Mutational analysis of a minibinder designed against a SAM-dependent DNA methyltransferase

The target was a SAM-dependent DNA methyltransferase from Hyphomicrobiales: MSIQIIEREPTAAPRKSGIGAAMAGGKRGDGTTRPRQKDDWYPTPAEVTQALLGVLDVDGPVWEPCCGDGSLAEVIANAGHEVVGTDLVDRGYGMGHGKDFDVTRAKRLLAPNVITNPPFNIAAEIIEHLMGLNPDMMALLLKSTYWHAAERTPLFNRYPPSRIISLTWRVDFLNLKRPTMEVSWFVWEKDHKGPTTYELVGRPGGPKRRRGRPKGY

The starting design was a 90-residue minibinder: MVSEVLAEFKSNSPRTLRGKKLFEEFYEKNKDLPREKAIIKFLVFADDNGFPLTMIKFILKKILKRPGTIDYFALNKFLDFGEARRLEKQ

The predicted pose of the binder on its target:
Amino acid sequence: MSIQIIEREPTAAPRKSGIGAAMAGGKRGDGTTRPRQKDDWYPTPAEVTQALLGVLDVDGPVWEPCCGDGSLAEVIANAGHEVVGTDLVDRGYGMGHGKDFDVTRAKRLLAPNVITNPPFNIAAEIIEHLMGLNPDMMALLLKSTYWHAAERTPLFNRYPPSRIISLTWRVDFLNLKRPTMEVSWFVWEKDHKGPTTYELVGRPGGPKRRRGRPKGY
Amino acid sequence: MVSEVLAEFKSNSPRTLRGKKLFEEFYEKNKDLPREKAIIKFLVFADDNGFPLTMIKFILKKILKRPGTIDYFALNKFLDFGEARRLEKQ
């Protein structure tokens, strides 16, 4: 019996944005297909980050290593946290860009807390690498079904999240009313013990008060 | 006094408490050094102990009171290229 080694040519395909890129190319409500945006990048809606901060106490500075145009980082900064934004690509926000700030090769934490919406194709690399740097807290925005994959079982057994915080609305990343996506914040907390908890969080500043008499209290 | 230096740390997070303890050890060993030498030794110490860049910058500005502007890009490259370790050598 001989063992064959299949040599494969290196891929040069660029990394894509996470959840935003996955939603590109959806259909309109009239059945026509919308064109995919050329750069495959979309900002994180502010309400998504606001929902996290409504249920997660963050102590100290935050690193946003996939900061894009700063949509996520600016919400955190407006909440009163020092934020260090970095990205492989300069999209008009951040304190460091390019290869020297590739999160998957970082030699140290830039801040004790990490909050980001990572490109889908590198989310597993980010978890593996950054958990090795032992952050105080790390929160990644991922599809709610991200960990429903057999090939990811070893990763999540090695680095179980402390909390899964599912958004109770479908997020419109394109601001086109469709397509939308179910997403959750996957949270790792230093020295967490015990099982992963599962929680729900509602849209912040949700629908205005319904018409009619308020209930008494 | 060492208590006055440590008072700049306001958070009680586990990272901050560990950083305070490690910095206290550094401070006691190095308090008689000239500021520039103390800064170089601190950078090597902090990198060896896994201090986040935000904590390194905080200590440089608020505690060691290094004059001038420090940005994260320059600090990160200074550590990555081993310049602090080169300058620490006698």

The site consisted mostly of target loops, including Asp59 to Pro61, Met95 to Phe101, Lys107 to Pro112 and Asn134 to Asp136. All structures and effects on binding were computed, not measured. Each step altered the parent sequence, the best design up to that point. Mutated residues always belong to the binder, and the partners named for them to the target.

The first step changed Gly19 to Gln, Ile63 to Val and Phe73 to Gln. Only Phe73 had a steady partner, target Phe101. In predicted binding, the variant was far superior to the starting design and became the parent sequence. Gln73 still lay against Phe101, and binder Lys10 gained a backbone hydrogen bond with Gly60, while binder Tyr72 lost its bond to Glu82. No single mutation could be credited.

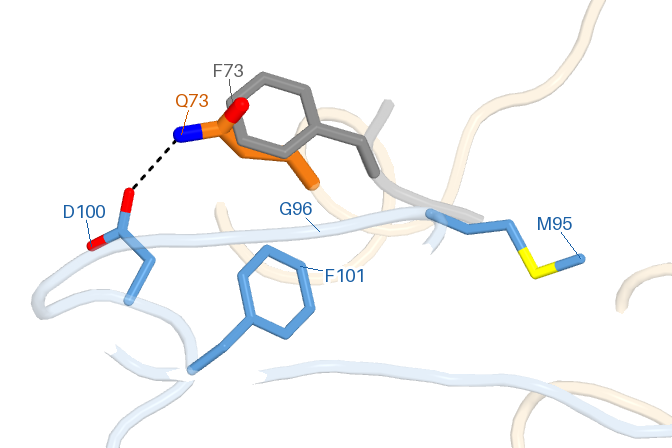
Phe73 to Gln near Asp100 and Phe101, with the old side chain gray, the new one orange and target residues blue. Dashes in these pictures mark polar contacts in a single prediction; a bond that most other predictions lack is treated as absent in the text.

Step two changed Ser13 to Met, Leu53 to Lys and Gln73 to Met. Ser13 had hydrogen-bonded to Asp59 and Asp136, Leu53 had rested on Arg108 and Leu110, and Gln73 on Phe101. Introduced together, the mutations produced a large loss in predicted binding. No reliable complex emerged, perhaps partly because lysine brought positive charge beside Arg108.

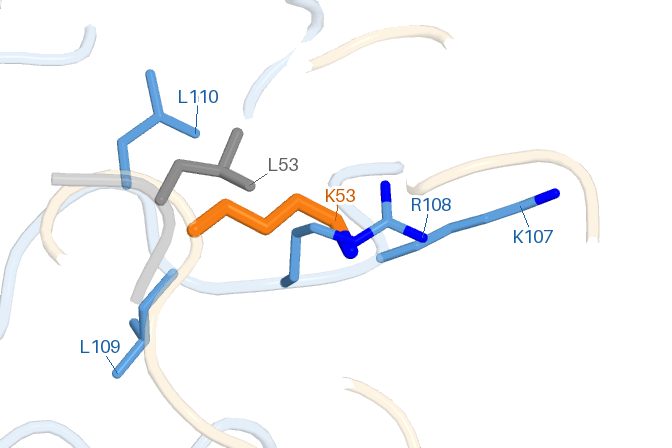
Leu53 to Lys near target Arg108, Leu109 and Leu110.

Next came Arg15 to Leu, Arg18 to Met and Asp80 to Thr. Arg15 had formed a salt bridge with Asp136 and Asp80 one with Arg108, while both arginines lay near Lys190. The variant was dropped, being predicted to bind far worse. Its placement was uncertain, and removing the salt bridges probably outweighed any relief of repulsion from Lys190.

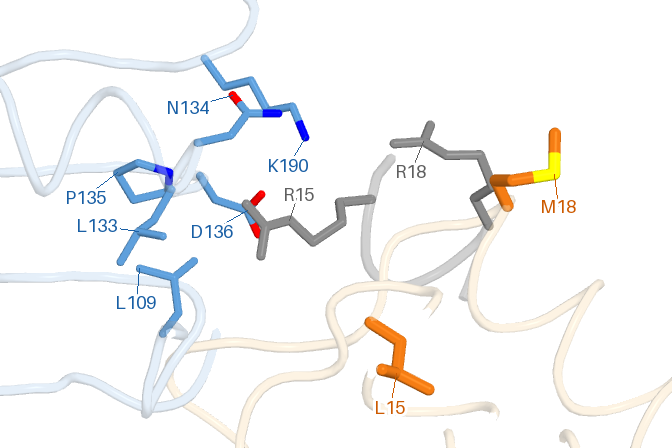
Arg15 to Leu and Arg18 to Met near target Asn134, Asp136 and Lys190.

Step four changed Tyr72 to Glu, replacing a fifth-helix ring that lay on target Val84. This made the binder far inferior to the parent sequence in computed binding. No dependable arrangement was found, and glutamate may have been a poor substitute beside acidic Glu82.

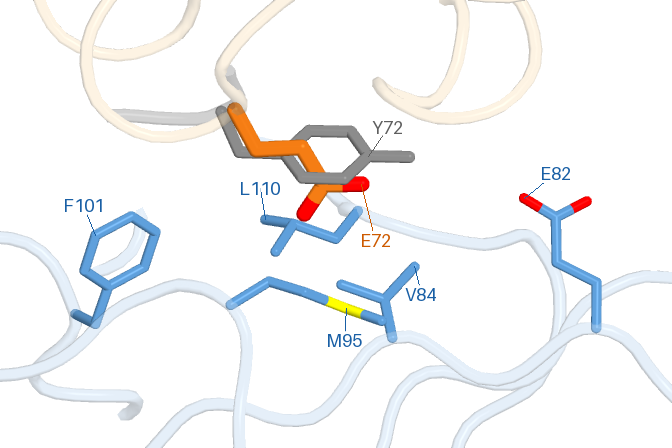
Tyr72 to Glu near target Glu82, Val84 and Met95.

Step five changed Phe9 to Tyr, in a loop where the ring rested on target Pro61. The mutation produced a gain in predicted binding and entered the parent sequence. Tyr9 kept that contact, while binder Leu53 lost touch with Arg108. The contacts did not explain why the added hydroxyl helped.

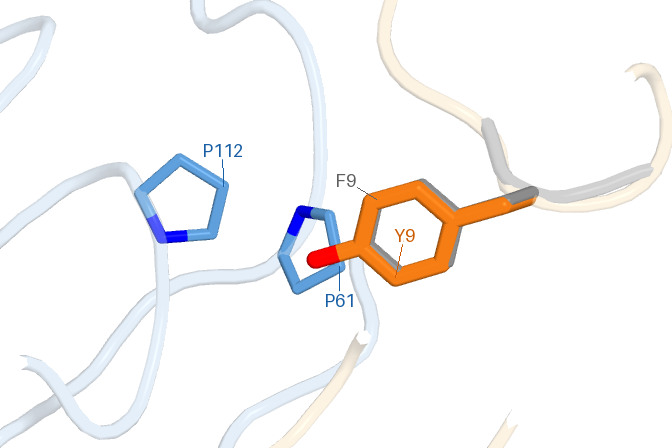
Phe9 to Tyr near target Pro61 and Pro112.

Step six tried Tyr72 to Glu in this new background, where the tyrosine hydrogen-bonded to Glu82 and touched Val84 and Met95. The variant was discarded, with far weaker binding expected. Glu72 retained Met95 but placed its charge near Glu82, and binder Thr54 lost a hydrogen bond to the Leu110 backbone. Trading a hydrogen bond for repulsion plausibly cost binding in this background.

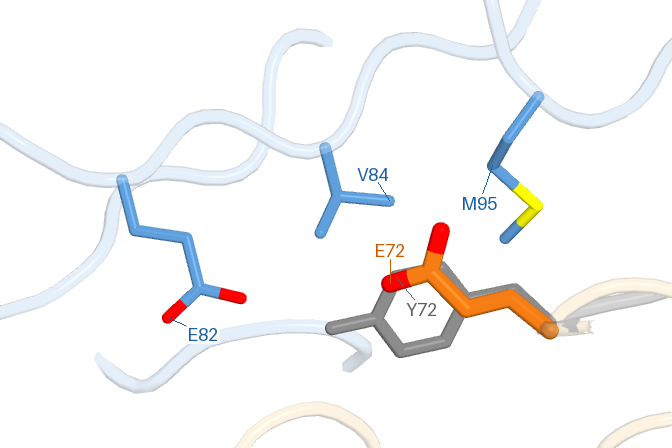
Tyr72 to Glu beside target Glu82, Val84 and Met95.

Step seven combined Arg15 to Leu, Gln73 to Arg, Lys77 to Asn and Leu79 to Val. Their main partners had been Asp136, Phe101, Asp100 and Arg108, respectively. Predicted binding was far inferior to that of the parent sequence. The binder could not be placed reliably, possibly because neither Leu15 nor Asn77 could form a salt bridge with its aspartate.

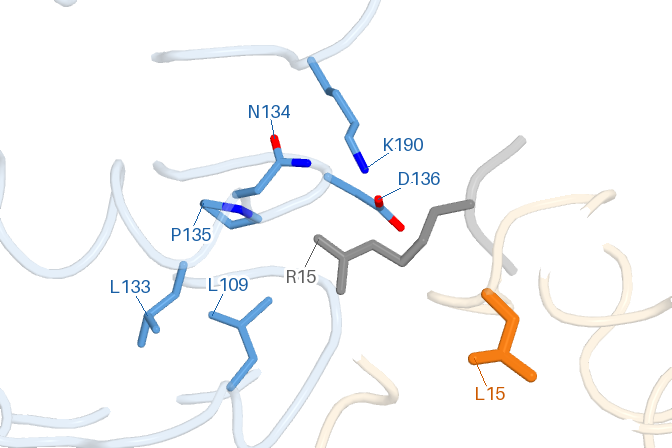
Arg15 to Leu near target Asn134, Pro135 and Asp136.

Step eight changed Asp80 to Tyr, at a fifth-helix position that touched Lys107 and formed a salt bridge with Arg108. The mutation caused a large loss in modelled binding. Tyr80 still touched Lys107, but the salt bridge was gone, suggesting that this basic patch needed charge more than bulk.

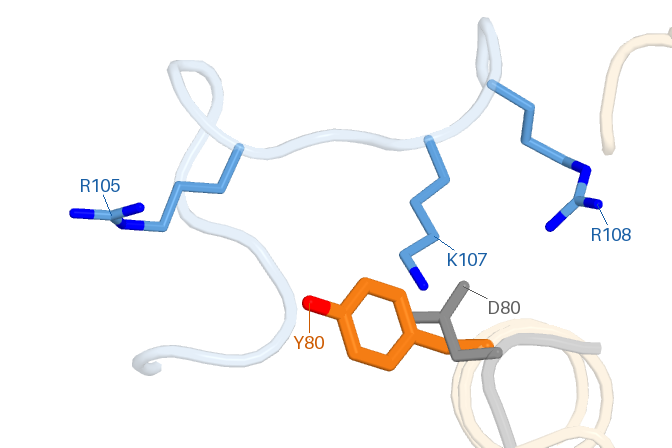
Asp80 to Tyr near target Lys107 and Arg108.

Step nine changed Thr54 to Lys. This fourth-helix threonine had nestled against Pro61 and Ala111 and hydrogen-bonded to the Leu110 backbone. The variant was rejected, as it was predicted to bind far worse. No credible complex was obtained, and a long, charged side chain probably could not fit where the small hydroxyl-bearing one had.

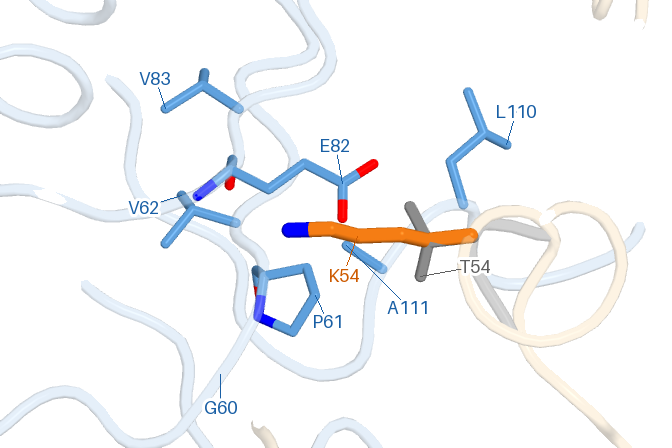
Thr54 to Lys near target Pro61, Leu110 and Ala111.

Step ten changed Tyr9 to Glu, Asp47 to Asn and Leu79 to Ile. Tyr9 had covered Pro61, while Asp47 had paired with Arg108 and Leu79 leaned against it. In computed binding, the variant fell far below the parent sequence. Its position was unresolved, and losing either the ring or the charge pair could have contributed.

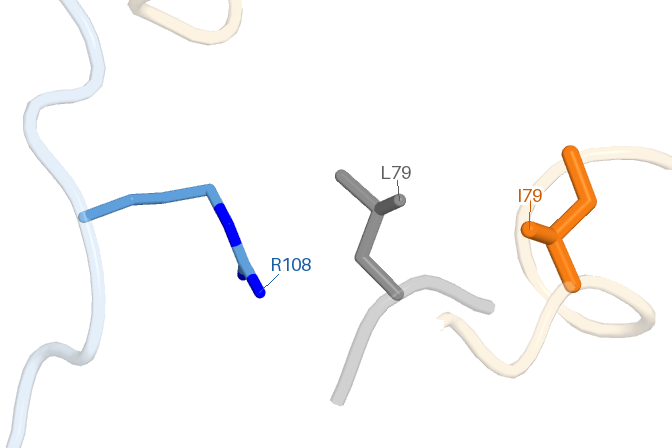
Leu79 to Ile near target Arg108.

Step eleven changed Asn12 to Met, Pro52 to Ile, Lys77 to Gln and Leu79 to Lys. Asn12 had bonded to Asp59 through its backbone, Pro52 had touched Leu109, Ala111 and Pro112, Lys77 had paired with Asp100, and Leu79 had met Arg108. The set produced a large predicted loss in binding. Met12 kept the backbone bond, but Ile52 lost Leu109, Gln77 traded the salt bridge for a hydrogen bond, and Lys79 had no steady partner. Binder Leu53 also lost its backbone bond with Leu110, so the damage was probably distributed.

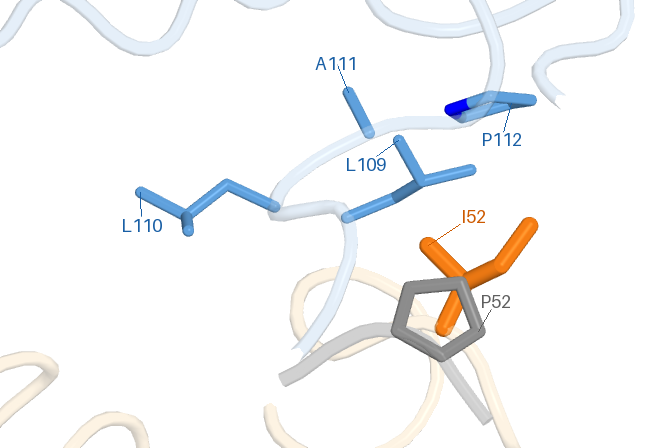
Pro52 to Ile near target Leu109, Ala111 and Pro112.

Step twelve changed Tyr9 to Phe, Pro52 to Leu, Tyr72 to Phe and Leu79 to Met, whose partners had included Pro61, Leu109 to Pro112, Glu82 and Arg108, respectively. The variant was set aside, with far poorer binding predicted. Met79 kept Arg108, but Phe9 left Pro61, Leu52 only grazed Arg108, and Phe72 moved onto Phe101 and Leu110. The binder appeared to have shifted, perhaps for want of the compact proline.

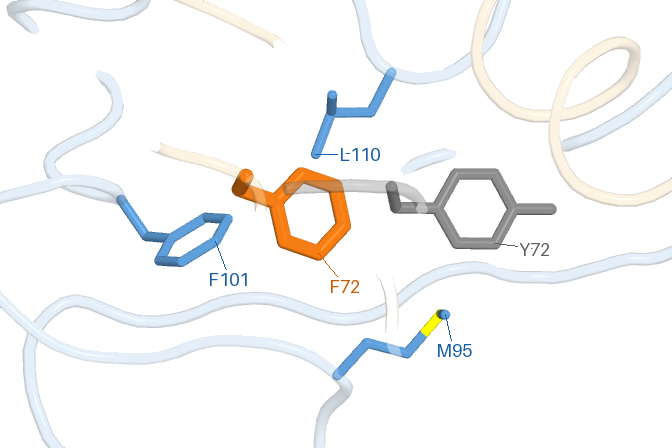
Tyr72 to Phe near target Met95, Phe101 and Leu110.

Step thirteen changed Tyr9 to Trp, Lys10 to Ile, Asn76 to Asp and Leu79 to Phe. Tyr9 and Lys10 had met Pro61 and Gly60, Asn76 had touched Phe101 and hydrogen-bonded to Arg108, and Leu79 had flanked that arginine. The result was far inferior to the parent sequence in predicted binding. No trustworthy structure resulted, and the larger rings may have crowded the interface.

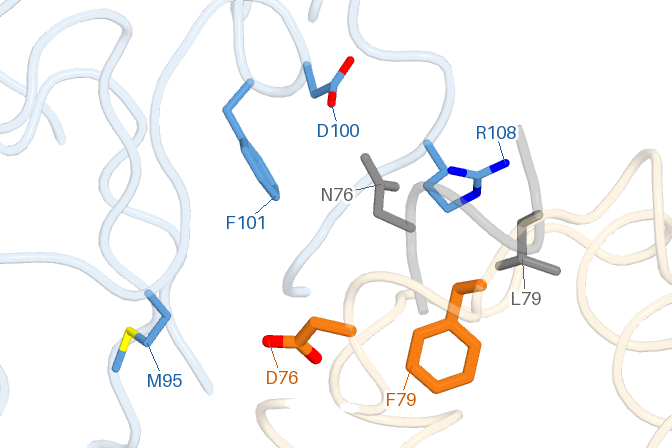
Asn76 to Asp and Leu79 to Phe near target Phe101 and Arg108.

Step fourteen isolated Asn76 to Asp, replacing the amide between Phe101 and Arg108. Alone, it produced a loss in computed binding, though a smaller one. Asp76 lost Phe101 and scarcely reached Arg108 despite their opposite charges. A neutral amide presumably suited this partly aromatic setting better.

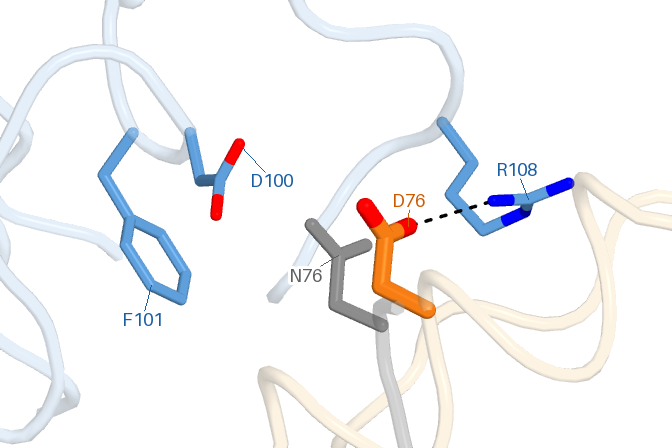
Asn76 to Asp near target Asp100, Phe101 and Arg108.

Step fifteen changed Lys10 to Arg, Arg15 to Ile, Asp47 to Gly and Pro52 to Gly, which had engaged Gly60, Asp136, Arg108 and Leu109 to Pro112, respectively. The variant was dropped, its predicted binding far weaker. It found no settled position, plausibly because salt bridges were removed while the glycines loosened the backbone.

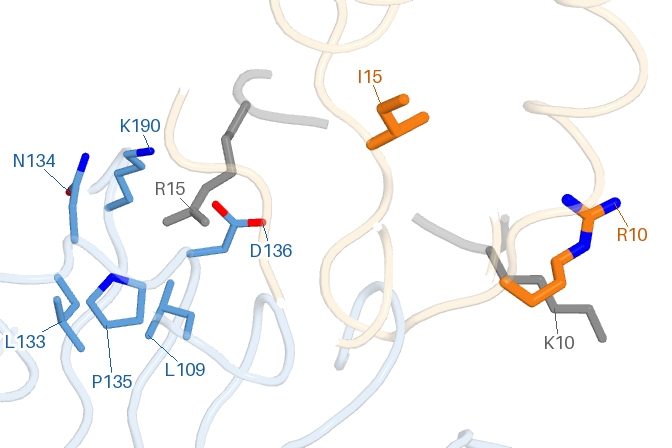
Arg15 to Ile and Lys10 to Arg, with target Asn134, Asp136 and Lys190.

Step sixteen changed Arg15 to Lys, Arg18 to Tyr and Leu53 to Met. Arg15 had bonded to Asp136 and the Asn134 backbone, Arg18 had lain near Lys190, and Leu53 against Leu110. Modelled binding was far inferior to that of the parent sequence, with no reliable complex. Lysine may have lacked arginine's hydrogen-bonding reach, although the other mutations could equally have been responsible.

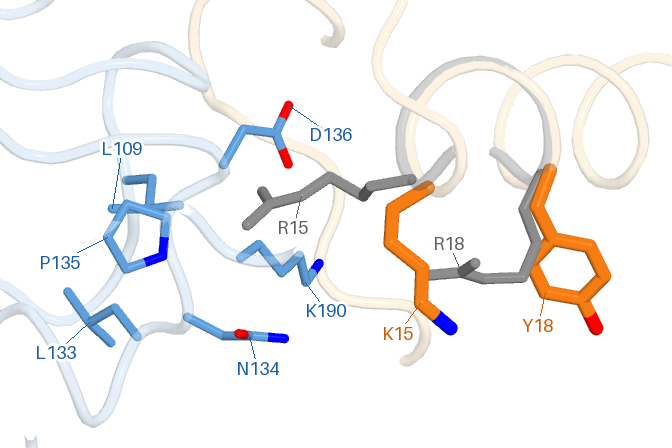
Arg15 to Lys and Arg18 to Tyr near target Asn134, Asp136 and Lys190.

Step seventeen changed Ser11 to His, Leu53 to Trp, Asn76 to Ile and Asp80 to Gln. Ser11 had brushed Asp59 to Pro61 and Asp136, Leu53 had adjoined Leu110, and the others had bonded to Arg108. Together they produced a large loss in predicted binding. The complex was ill-defined, possibly owing to added bulk and weakened pairing with Arg108.

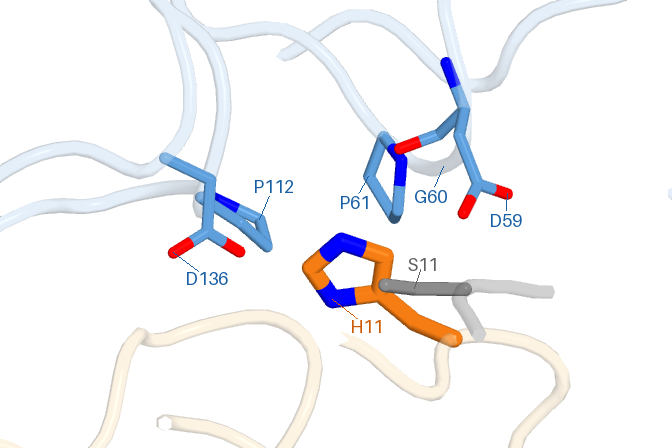
Ser11 to His near target Asp59, Gly60, Pro61 and Asp136.

Step eighteen changed Arg66 to Met, Tyr72 to Glu, Phe81 to Asn and Glu88 to Asp. Only Tyr72 had steady partners, namely Glu82, Val84 and Met95. The variant was kept, being predicted to bind better. As in step six, Glu72 touched Met95 near Glu82, and binder Thr54 gained Glu82 while losing one bond to Leu110. Because Tyr72 to Glu alone had been strongly unfavorable, the other mutations presumably compensated, in a way the contacts did not explain.

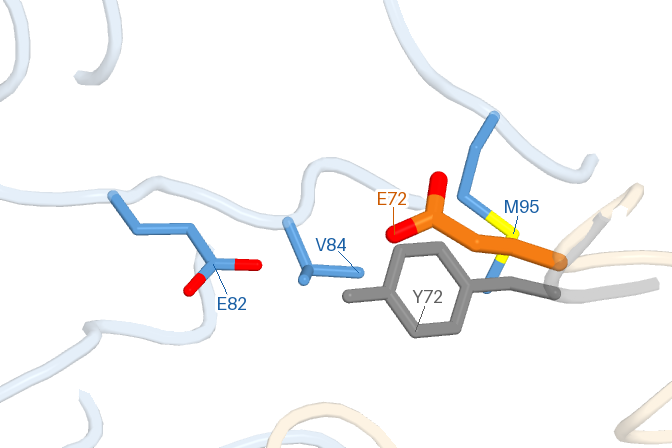
Tyr72 to Glu, with target Glu82, Val84 and Met95.

The best design carried the mutations of steps one, five and eighteen, and had a confidently modelled interface and far better predicted binding than the start: MVSEVLAEYKSNSPRTLRQKKLFEEFYEKNKDLPREKAIIKFLVFADDNGFPLTMIKFILKKVLKMPGTIDEQALNKFLDNGEARRLDKQ

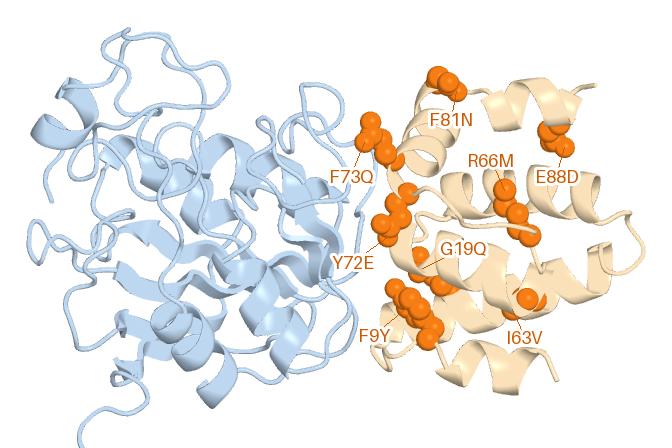
The final complex, with the target pale blue, the binder pale orange and side chains that differ from the start as orange spheres.

Overall, the predictions favored a binder whose Pro52, Leu53 and small, polar Thr54 lay along target Leu109 to Pro112, secured by backbone hydrogen bonds. They favored tyrosine at binder position 9 against Pro61, an acid at 80 facing Arg108, and a neutral amide at 76. Arg15 and Lys77 opposite the target aspartates, and Asp47 and Leu79 beside Arg108, also appeared worth retaining, although they were only ever mutated in combination. The changes to avoid were lysine at 54, aspartate at 76, removal of the salt bridges, and glutamate at 72 without its accompanying mutations.